# Editing a nanobody against an HAD-IA family hydrolase

The target was an HAD-IA family hydrolase from a Chloroflexota bacterium.

Target sequence: MPSVMIKAILFDLDDTLFSLSGCEAEALRRTLGSVGLLESLPADFVQRYAAISSGYWLAKAADDDTRATRAHIIESSWRDFLARFDLDASRALELAEAFWAAFCASSALNPGAREVVENLAGQYRLGMVTNGYSDSQRGRLAAAGWSDRFDPLLISEEAGVAKPDPRIFQMALERLDLGAADVLYVGDSLSHDREGCLRAGIRFCHYCPDPAPATGAPKCYYRIRNLLDLEGLLRELA

Starting nanobody, numbered sequentially along the chain: QVQLVETGGGLVQPGGSLRLSCTASGFTSNILGMTWYRQAPGKQRELVAVIVGEDGWTNYTDSVRGRFTISRDNTKNMVYLQMNSLKPEDTAVYYCNVGILESWGQGTQVTVSS

Folding the sequences together gives this model.
């Protein structure tokens, strides 16, 4: 690998710095607890909601259903969830509204995320390239105390283009006024982050906390299992 | 049809206070989630404060914590944002929104300058 000093670090948001399932769980517990329904649900209700919700999100990704707005997906997920547990499904819209408000204010971080970001902020320019909605991405960053931590902050809904399309990475490089060799991207997704970085010529560090992946996993430039290992990696690259 | 109207903005000196109001109408159910957002010139709209649930749980962006207070009056379908110790960086158009709505009102301008 060429030895070029890293000047900026770009992070993914979900399942890199933030736990998506943790944020969903926080929002579900806040919403259901606020209306006294939490104690009537089985221990696996978070997973049950996630299974229902993922079905609607997958249908949207397959896309030509004009009824598949974000509002429709979330309300339908709540309607199906309430019906599955014999709860009053006529409350779906109000609970969806509360859920989304709570989710946009959730700040469940992955282990080591706060520490690594705070430790690196004085040494490197920190930016973010993330696929998602403006309100949830910016809201959760704000809830974590990071409203102004990441510059550039590229969110796919705002940018009009999403990972793995290299254009969103190119926009980040332009705002940094840096070349691709000056930047390390840290993310969890091989299909979005690694593929996008490959297309944009950016060095990719795969955050993968699970044990060694099954046979056939693609090779990456760098791999860390712990976000705090990033500091050691960066010292080696200096 | 759901309508959200923001009022209470204005010009104020640093250190001053304003109280914003959000009137919500056209809802057929209880409003369990309300947020205040702001959009400064040249920036994206960002979350400022949220109030959720019948118990009135609140959260805030870090830059306003301790200075701003979100509250509501369910009997009037009103949500408020009390803004104290205002700073020039609080200058923005302020919007309220209900949970998952993707349409926005006109907002109310807050300008903090000497």
């Amino acid at each position: 690998m060429p030895s070029v000093m890293i000047k900026a670090i770009l992070f993914d948001l979900d399942d890199t710095l933030f736990s998506l399932s943790g944020c969903e769980a926080e929002a579900l517990r806040r919403t259901l607890g606020s209306v006294g329904l939490l104690e009537s649900l089985p221990a696996d209700f978070v997973q049950r909601y996630a299974a229902i919700s993922s079905g609607y999100w997958l249908a949207k990704a397959a896309d030509d259903d004009t009824r598949a707005t974000r509002a429709h997906i979330i309300e339908s997920s709540w309607r199906d969830f309430l019906a599955r547990f014999d709860l009053d499904a006529s409350r779906a819209l109000e609970l969806a509204e509360a859920f989304w408000a709570a989710f946009c204010a959730s700040s469940a971080l992955n282990p080591g995320a706060r520490e690594v970001v705070e430790n690196l902020a004085g040494q490197y320019r920190l930016g973010m390239v993330t696929n998602g909605y403006s309100d949830s991405q910016r809201g959760r960053l704000a809830a974590a105390g990071w409203s102004d931590r990441f510059d550039p902050l590229l969110i796919s809904e705002e940018a009009g283009v999403a990972k793995p399309d290299p254009r969103i990475f190119q926009m980040a490089l332009e705002r940094l006024d840096l070349g691709a060799a000056d930047v390390l991207y840290v993310g969890d997704s091989l299909s979005h982050d690694r593929e996008g970085c490959l297309r944009a010529g950016i060095r990719f560090c795969h955050y993968c906390p699970d044990p060694a992946p099954a046979t056939g996993a693609p090779k990456c430039y760098y791999r860390i299992r712990n976000l705090l290992d990033l500091e050691g990696l960066l010292r080696e690259l200096a | 049809q759901v309508q959200l109207v923001e009022t209470g903005g204005g010009l104020v000196q640093p250190g001053g206070s304003l109280r914003l109001s959000c009137t919500a109408s056209g809802f057929t159910s209880n409003i369990l989630g309300m947020t205040w957002y702001r959009q400064a010139p040249g920036k994206q709209r960002e979350l400022v404060a949220v109030i959720v649930g019948e118990d009135g749980w609140t959260n805030y962006t870090d830059s306003v914590r301790g200075r701003f207070t979100i509250s509501r009056d369910n009997t009037k379908n009103m949500v408020y944002l009390q803004m104290n110790s205002l700073k020039p960086e609080d200058t923005a158009v302020y919007y309220c929104n209900v949970g998952i709505l993707e349409s926005w009102g006109q907002g109310t301008q807050v300008t903090v300058s000497s």

All structures and outcomes were predicted by computation, and none was measured experimentally.

## Trial 1: L32V and G33S

With L32V and G33S, the binder was expected to bind far less tightly. In CDR1, L32 had packed against target E94, while G33 grazed target E97, A98 and A101. The variant had no reliable pose. Serine may have crowded that helix, but neither edit was tested alone, and the starting sequence remained the working design.

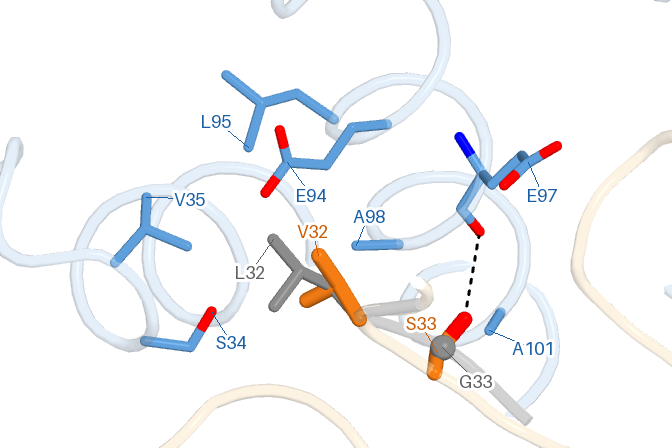
L32V and G33S near target E94, E97 and A98, with old side chains gray, new ones orange and target residues blue. Here and below, any dashes link polar atoms that lie close in one sampled model; the text goes by what most predictions agree on, which may be fewer bonds.

## Trial 2: V52I, E54I and E102M

The short version for V52I, E54I and E102M: likely much worse binding. In CDR2, V52 had rested on target R30, A98, A101 and A102, and E54 on target V35. Methionine could not preserve the salt bridge from E102, in CDR3, to target R70. No dependable pose emerged to separate these effects, and the edits were dropped.

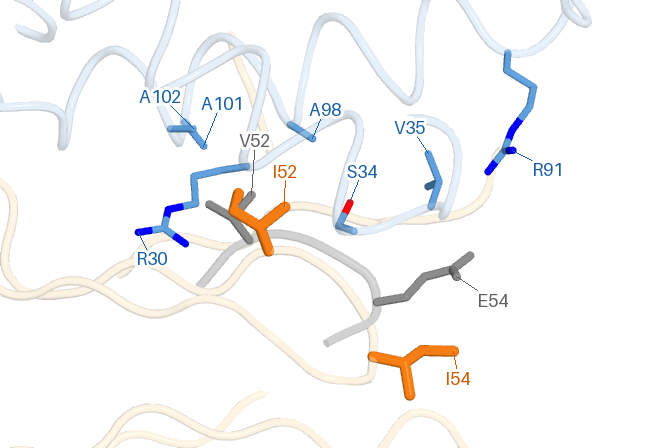
V52I and E54I near target R30, V35, A98 and A102.

## Trial 3: V52I, I100G and E102K

Edited by V52I, I100G and E102K, the binder was predicted to bind much less strongly, so all were discarded. I100, in CDR3, had packed against target A71, I74, A96, E97 and W100, a largely nonpolar patch between helices. Glycine removed that side chain, and lysine put a positive charge where E102 had paired with target R70. Either could have contributed, though the pose was too uncertain to tell.

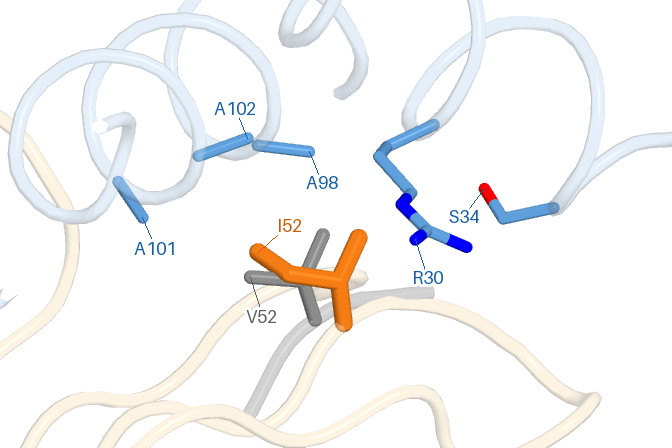
V52I beside target R30, A98, A101 and A102.

## Trial 4: G53R, I100G and E102N

With G53R, I100G and E102N, expected binding was far weaker, and the working design stood. Position 100 again lost its side chain and position 102 its charge, while a long arginine replaced a CDR2 glycine that had skimmed target S34. The variant could not be placed with confidence, leaving the cause unresolved.

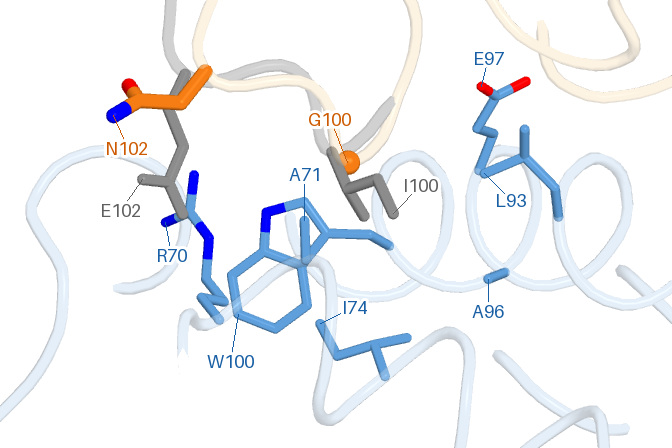
I100G and E102N laid onto the earlier design's pose, near target R70, I74 and W100.

## Trial 5: I100F

The short version for I100F: likely much better binding. Phenylalanine met the same target residues as isoleucine had, namely A71, I74, A96, E97 and W100, so the gain probably came from a better fit to this nonpolar patch. Elsewhere, binder L32 gained packing on target V35 and A98, framework L47 shifted from target C104 to A105, and V52 loosened from target R30 and A98. This variant became the working design.

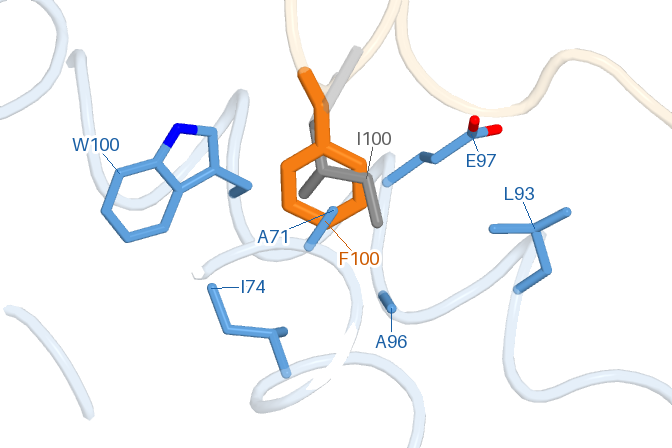
I100F among target A71, I74, A96, E97 and W100.

## Trial 6: L32R, G99D and E102L

Edited by L32R, G99D and E102L, the binder was predicted to hold the target far less strongly. Arginine replaced a leucine packed on target V35, E94 and A98. In CDR3, aspartate brought a negative charge to a position bordering target E97, while E102 had by now only brushed target A71. Misplaced charge was a plausible cause, but no credible pose supported it. None of the edits was kept.

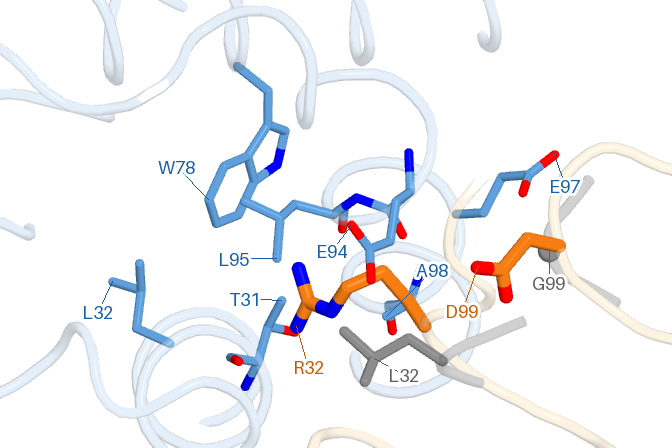
L32R and G99D laid onto the earlier design's pose, near target E94, E97 and A98.

## Trial 7: L32M and W57Y

With L32M and W57Y, the binder was expected to bind much less tightly. Methionine swapped a branched side chain for a flexible one against target V35, E94 and A98. Tyrosine offered a smaller ring than W57, in CDR2, had laid on target R30 and A102. Although both edits looked conservative, the variant had no trustworthy pose and was set aside.

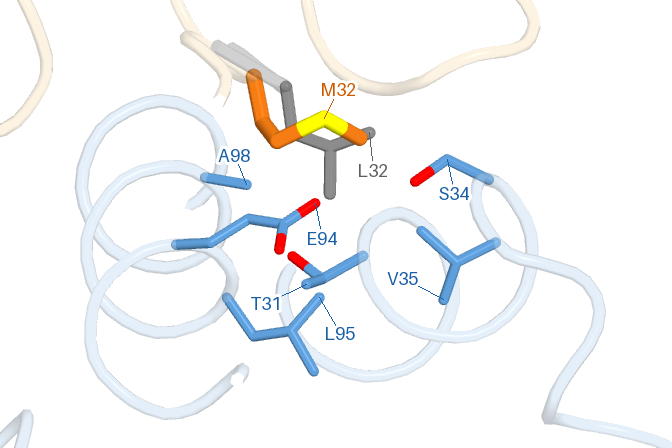
L32M near target V35, E94 and A98.

## Trial 8: L101Y

The short version for L101Y: likely worse binding. L101, in CDR3, had packed against target D135, whereas tyrosine made no lasting target contact. A new hydrogen bond from binder E46 to target S147 and packing of V52 on target A102 apparently did not compensate. Leucine stayed.

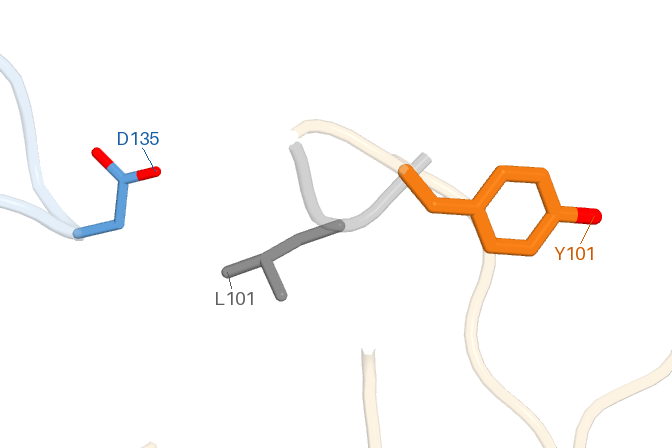
L101Y near target D135.

## Trial 9: L101S

Edited by L101S, the binder was predicted to bind less strongly. Serine also lost the packing on target D135, with no other contact changing. Since both a larger and a smaller residue fared worse, leucine probably suited this spot in shape or in supporting its loop. The working design was unchanged.

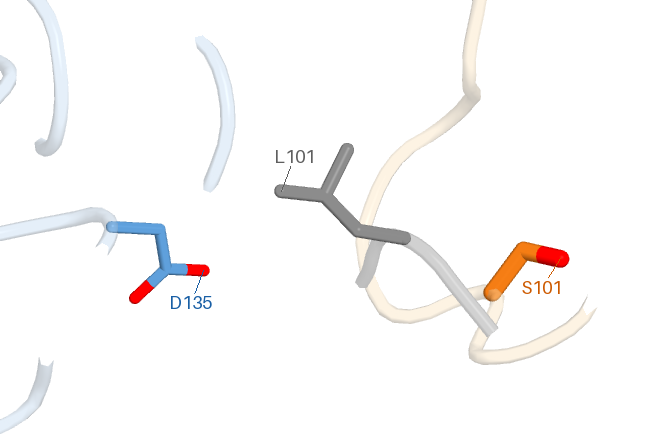
L101S near target D135.

## Trial 10: V52F and G53S

With V52F and G53S, expected binding was much weaker, and neither edit was retained. V52 had lightly touched target R30, T31, S34, A98 and A102, and G53 had lain near target S34. Both edits added bulk, which CDR2 may have lacked room for, but the pose was too doubtful to show a clash.

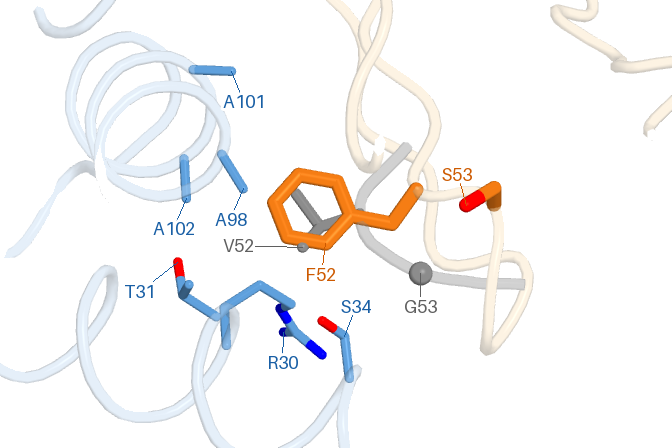
V52F and G53S near target R30, T31, S34 and A102.

## Trial 11: G33I, V52W and E102M

The short version for G33I, V52W and E102M: likely far worse binding. Isoleucine replaced a glycine just touching target A98, tryptophan greatly enlarged position 52 nearby, and methionine replaced a glutamate at the edge of target A71. Crowding was again possible, though no reliable pose was found. The edits were dropped.

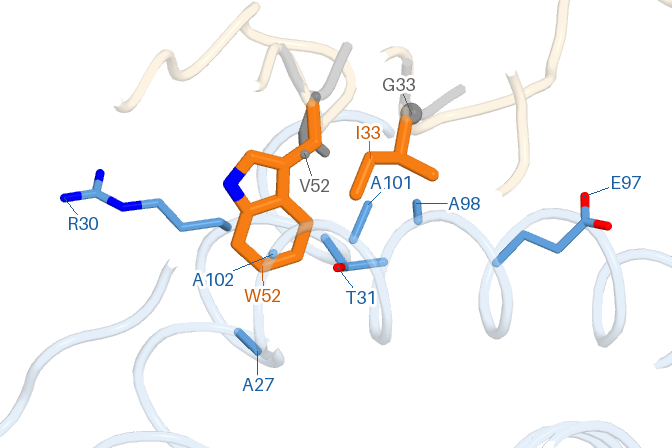
V52W and G33I laid onto the earlier design's pose, near target R30, A98 and A102.

## Trial 12: G53D, G99D and L101I

Edited by G53D, G99D and L101I, the binder was predicted to bind far less strongly, and the working design stood. Aspartates replaced glycines beside target S34 and beside target E97 and W100, while isoleucine reshaped the side chain on target D135. Repulsion from E97 or strain in the loops could have contributed, but the pose remained unsettled.

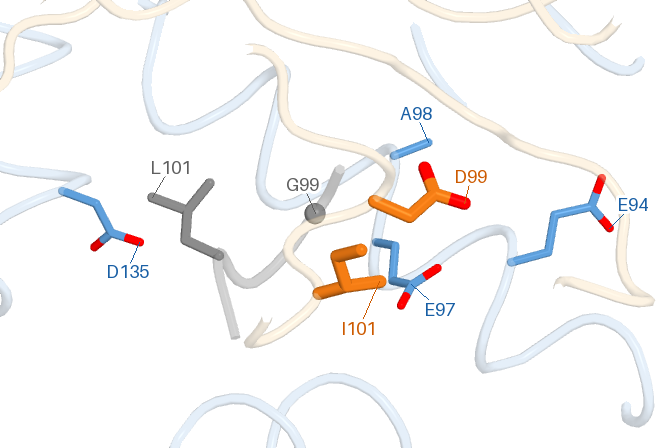
G99D and L101I laid onto the earlier design's pose, near target E97 and D135.

## Trial 13: G33A, E54G and F100L

With G33A, E54G and F100L, the binder was expected to bind more tightly. Alanine packed on target A98, which glycine had only grazed, suggesting room for a methyl group. Position 54 made no steady contact before or after. Leucine kept the packing on target A71, I74, A96 and W100 and exchanged E97 for R70.

Framework T61 moved its hydrogen bond from the backbone of target A142 to target S147. L101 left target D135, so that contact was evidently dispensable here. No single edit could be credited, and all three entered the working design.

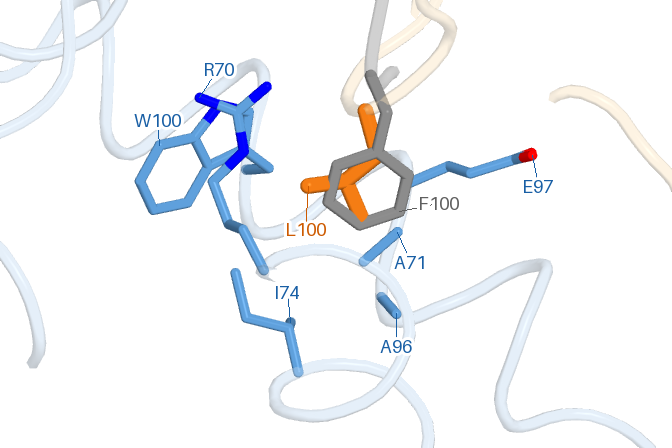
F100L among target R70, A71, I74, A96 and W100.

## Trial 14: L100R

The short version for L100R: likely much worse binding. Arginine formed a salt bridge with target E97 but gave up leucine's packing on target R70, A71, I74, A96 and W100. Binder N30 also lost its packing on target E94. The charge pair was apparently a poor trade for covering the nonpolar patch, and leucine was kept.

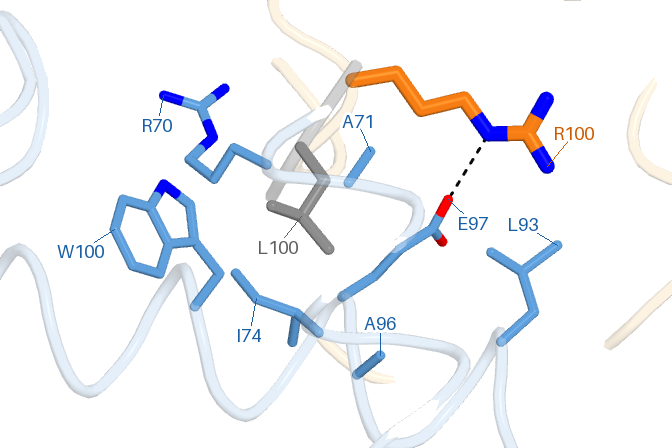
L100R near target I74, E97 and W100.

## Trial 15: V52I and G99R

Edited by V52I and G99R, the binder was predicted to bind much less strongly. Isoleucine packed on target A102, which valine had only brushed. Arginine reached target W100, A101 and C104 and formed a salt bridge with target D135, and L100 gained packing on target E97. However, binder V50 came away from target A101 and A105, and T61 lost its hydrogen bond to target S147. The added bulk may have unseated neighbouring parts of the interface. Both edits were discarded.

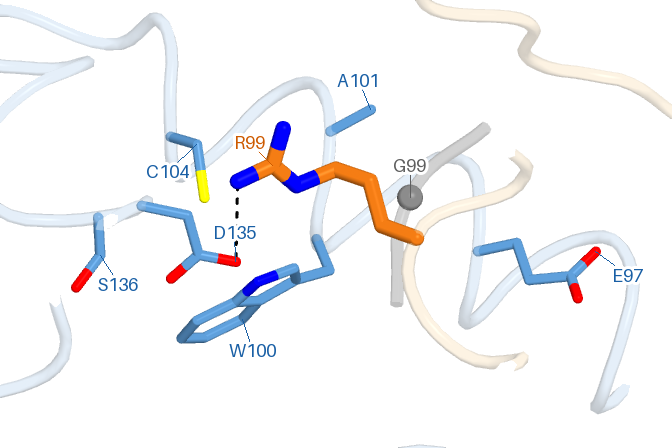
G99R near target W100, A101, C104 and D135.

## Trial 16: G53L, G54S and D55H

With G53L, G54S and D55H, expected binding was far weaker, and none was carried forward. G53 had only skimmed target S34, and positions 54 and 55 had no stable target contacts, so the contacts did not explain the result. Replacing adjacent glycines may have strained the CDR2 turn, but the variant had no convincing pose.

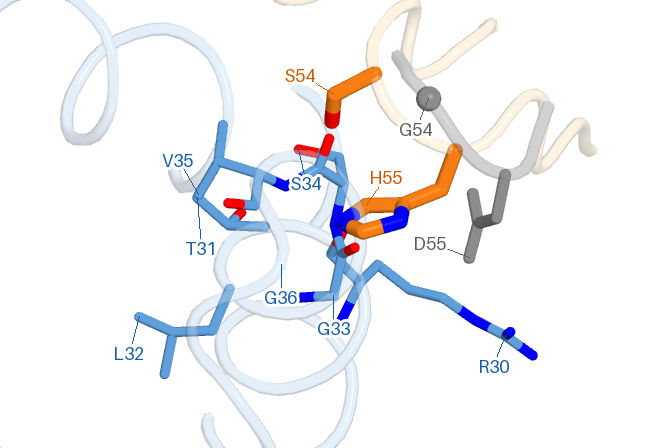
D55H and G54S laid onto the earlier design's pose, near target R30, S34 and V35.

## Trial 17: S29R and L32V

The short version for S29R and L32V: likely better binding. In CDR1, serine had rested on target E94, whereas arginine packed on target L93 and E97 and formed a salt bridge with E97. Valine retained leucine's contacts with target V35, E94 and A98, and binder N30 gained backbone and side-chain hydrogen bonds to E94.

Unlike L100R, this edit pair reached E97 with position 100 still nonpolar, which may explain the difference, though neither edit was isolated. The tolerance of valine here also cast suspicion on G33S in the first trial. Both edits were kept.

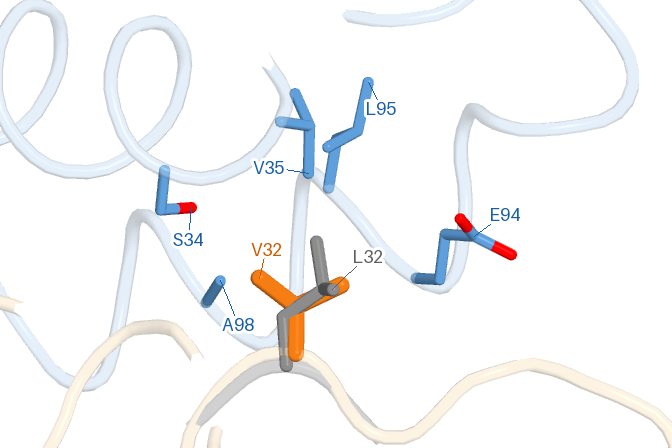
L32V beside target V35, E94 and A98.

## What this target wants from a binder

The best design carried S29R, L32V, G33A, E54G and I100L. It had a confidently modelled interface and was predicted to bind far better than the starting nanobody.

Final sequence: QVQLVETGGGLVQPGGSLRLSCTASGFTRNIVAMTWYRQAPGKQRELVAVIVGGDGWTNYTDSVRGRFTISRDNTKNMVYLQMNSLKPEDTAVYYCNVGLLESWGQGTQVTVSS

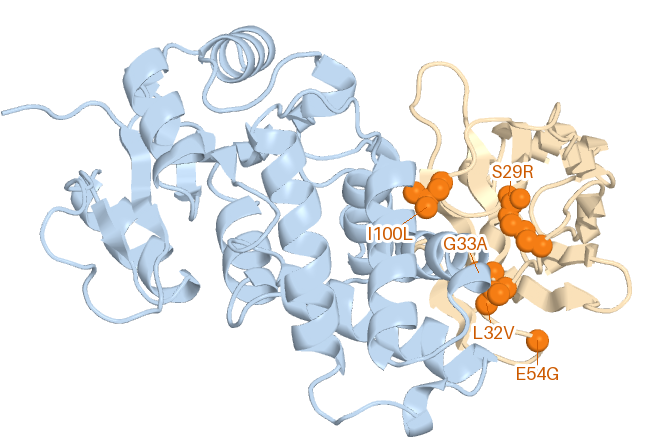
The whole final complex, with the target pale blue, the binder pale orange and side chains that differ from the start as orange spheres.

The predictions favored a sizeable nonpolar residue, leucine or phenylalanine, at binder position 100, against target A71, I74, A96 and W100. In CDR1 they favored compact V32 and A33 near target A98, with R29 and N30 supplying polar partners for target E97 and E94.

Unedited binder residues carried the rest. L47, V50 and W57 covered the target's helical alanines A101, A102 and A105, and V98 packed on target E97. N59, T61 and D62 hydrogen-bonded to the target backbone, Q44 rested on target R138 and E158, and K43 paired with target D148.

The predictions argued most directly against arginine at position 100 and tyrosine or serine at 101. Every variant that enlarged V52, replaced G53 or G99, or altered E102 also fared much worse, although those edits always came in combination. Overall, the predictions favored a new salt bridge only where the existing nonpolar packing was preserved.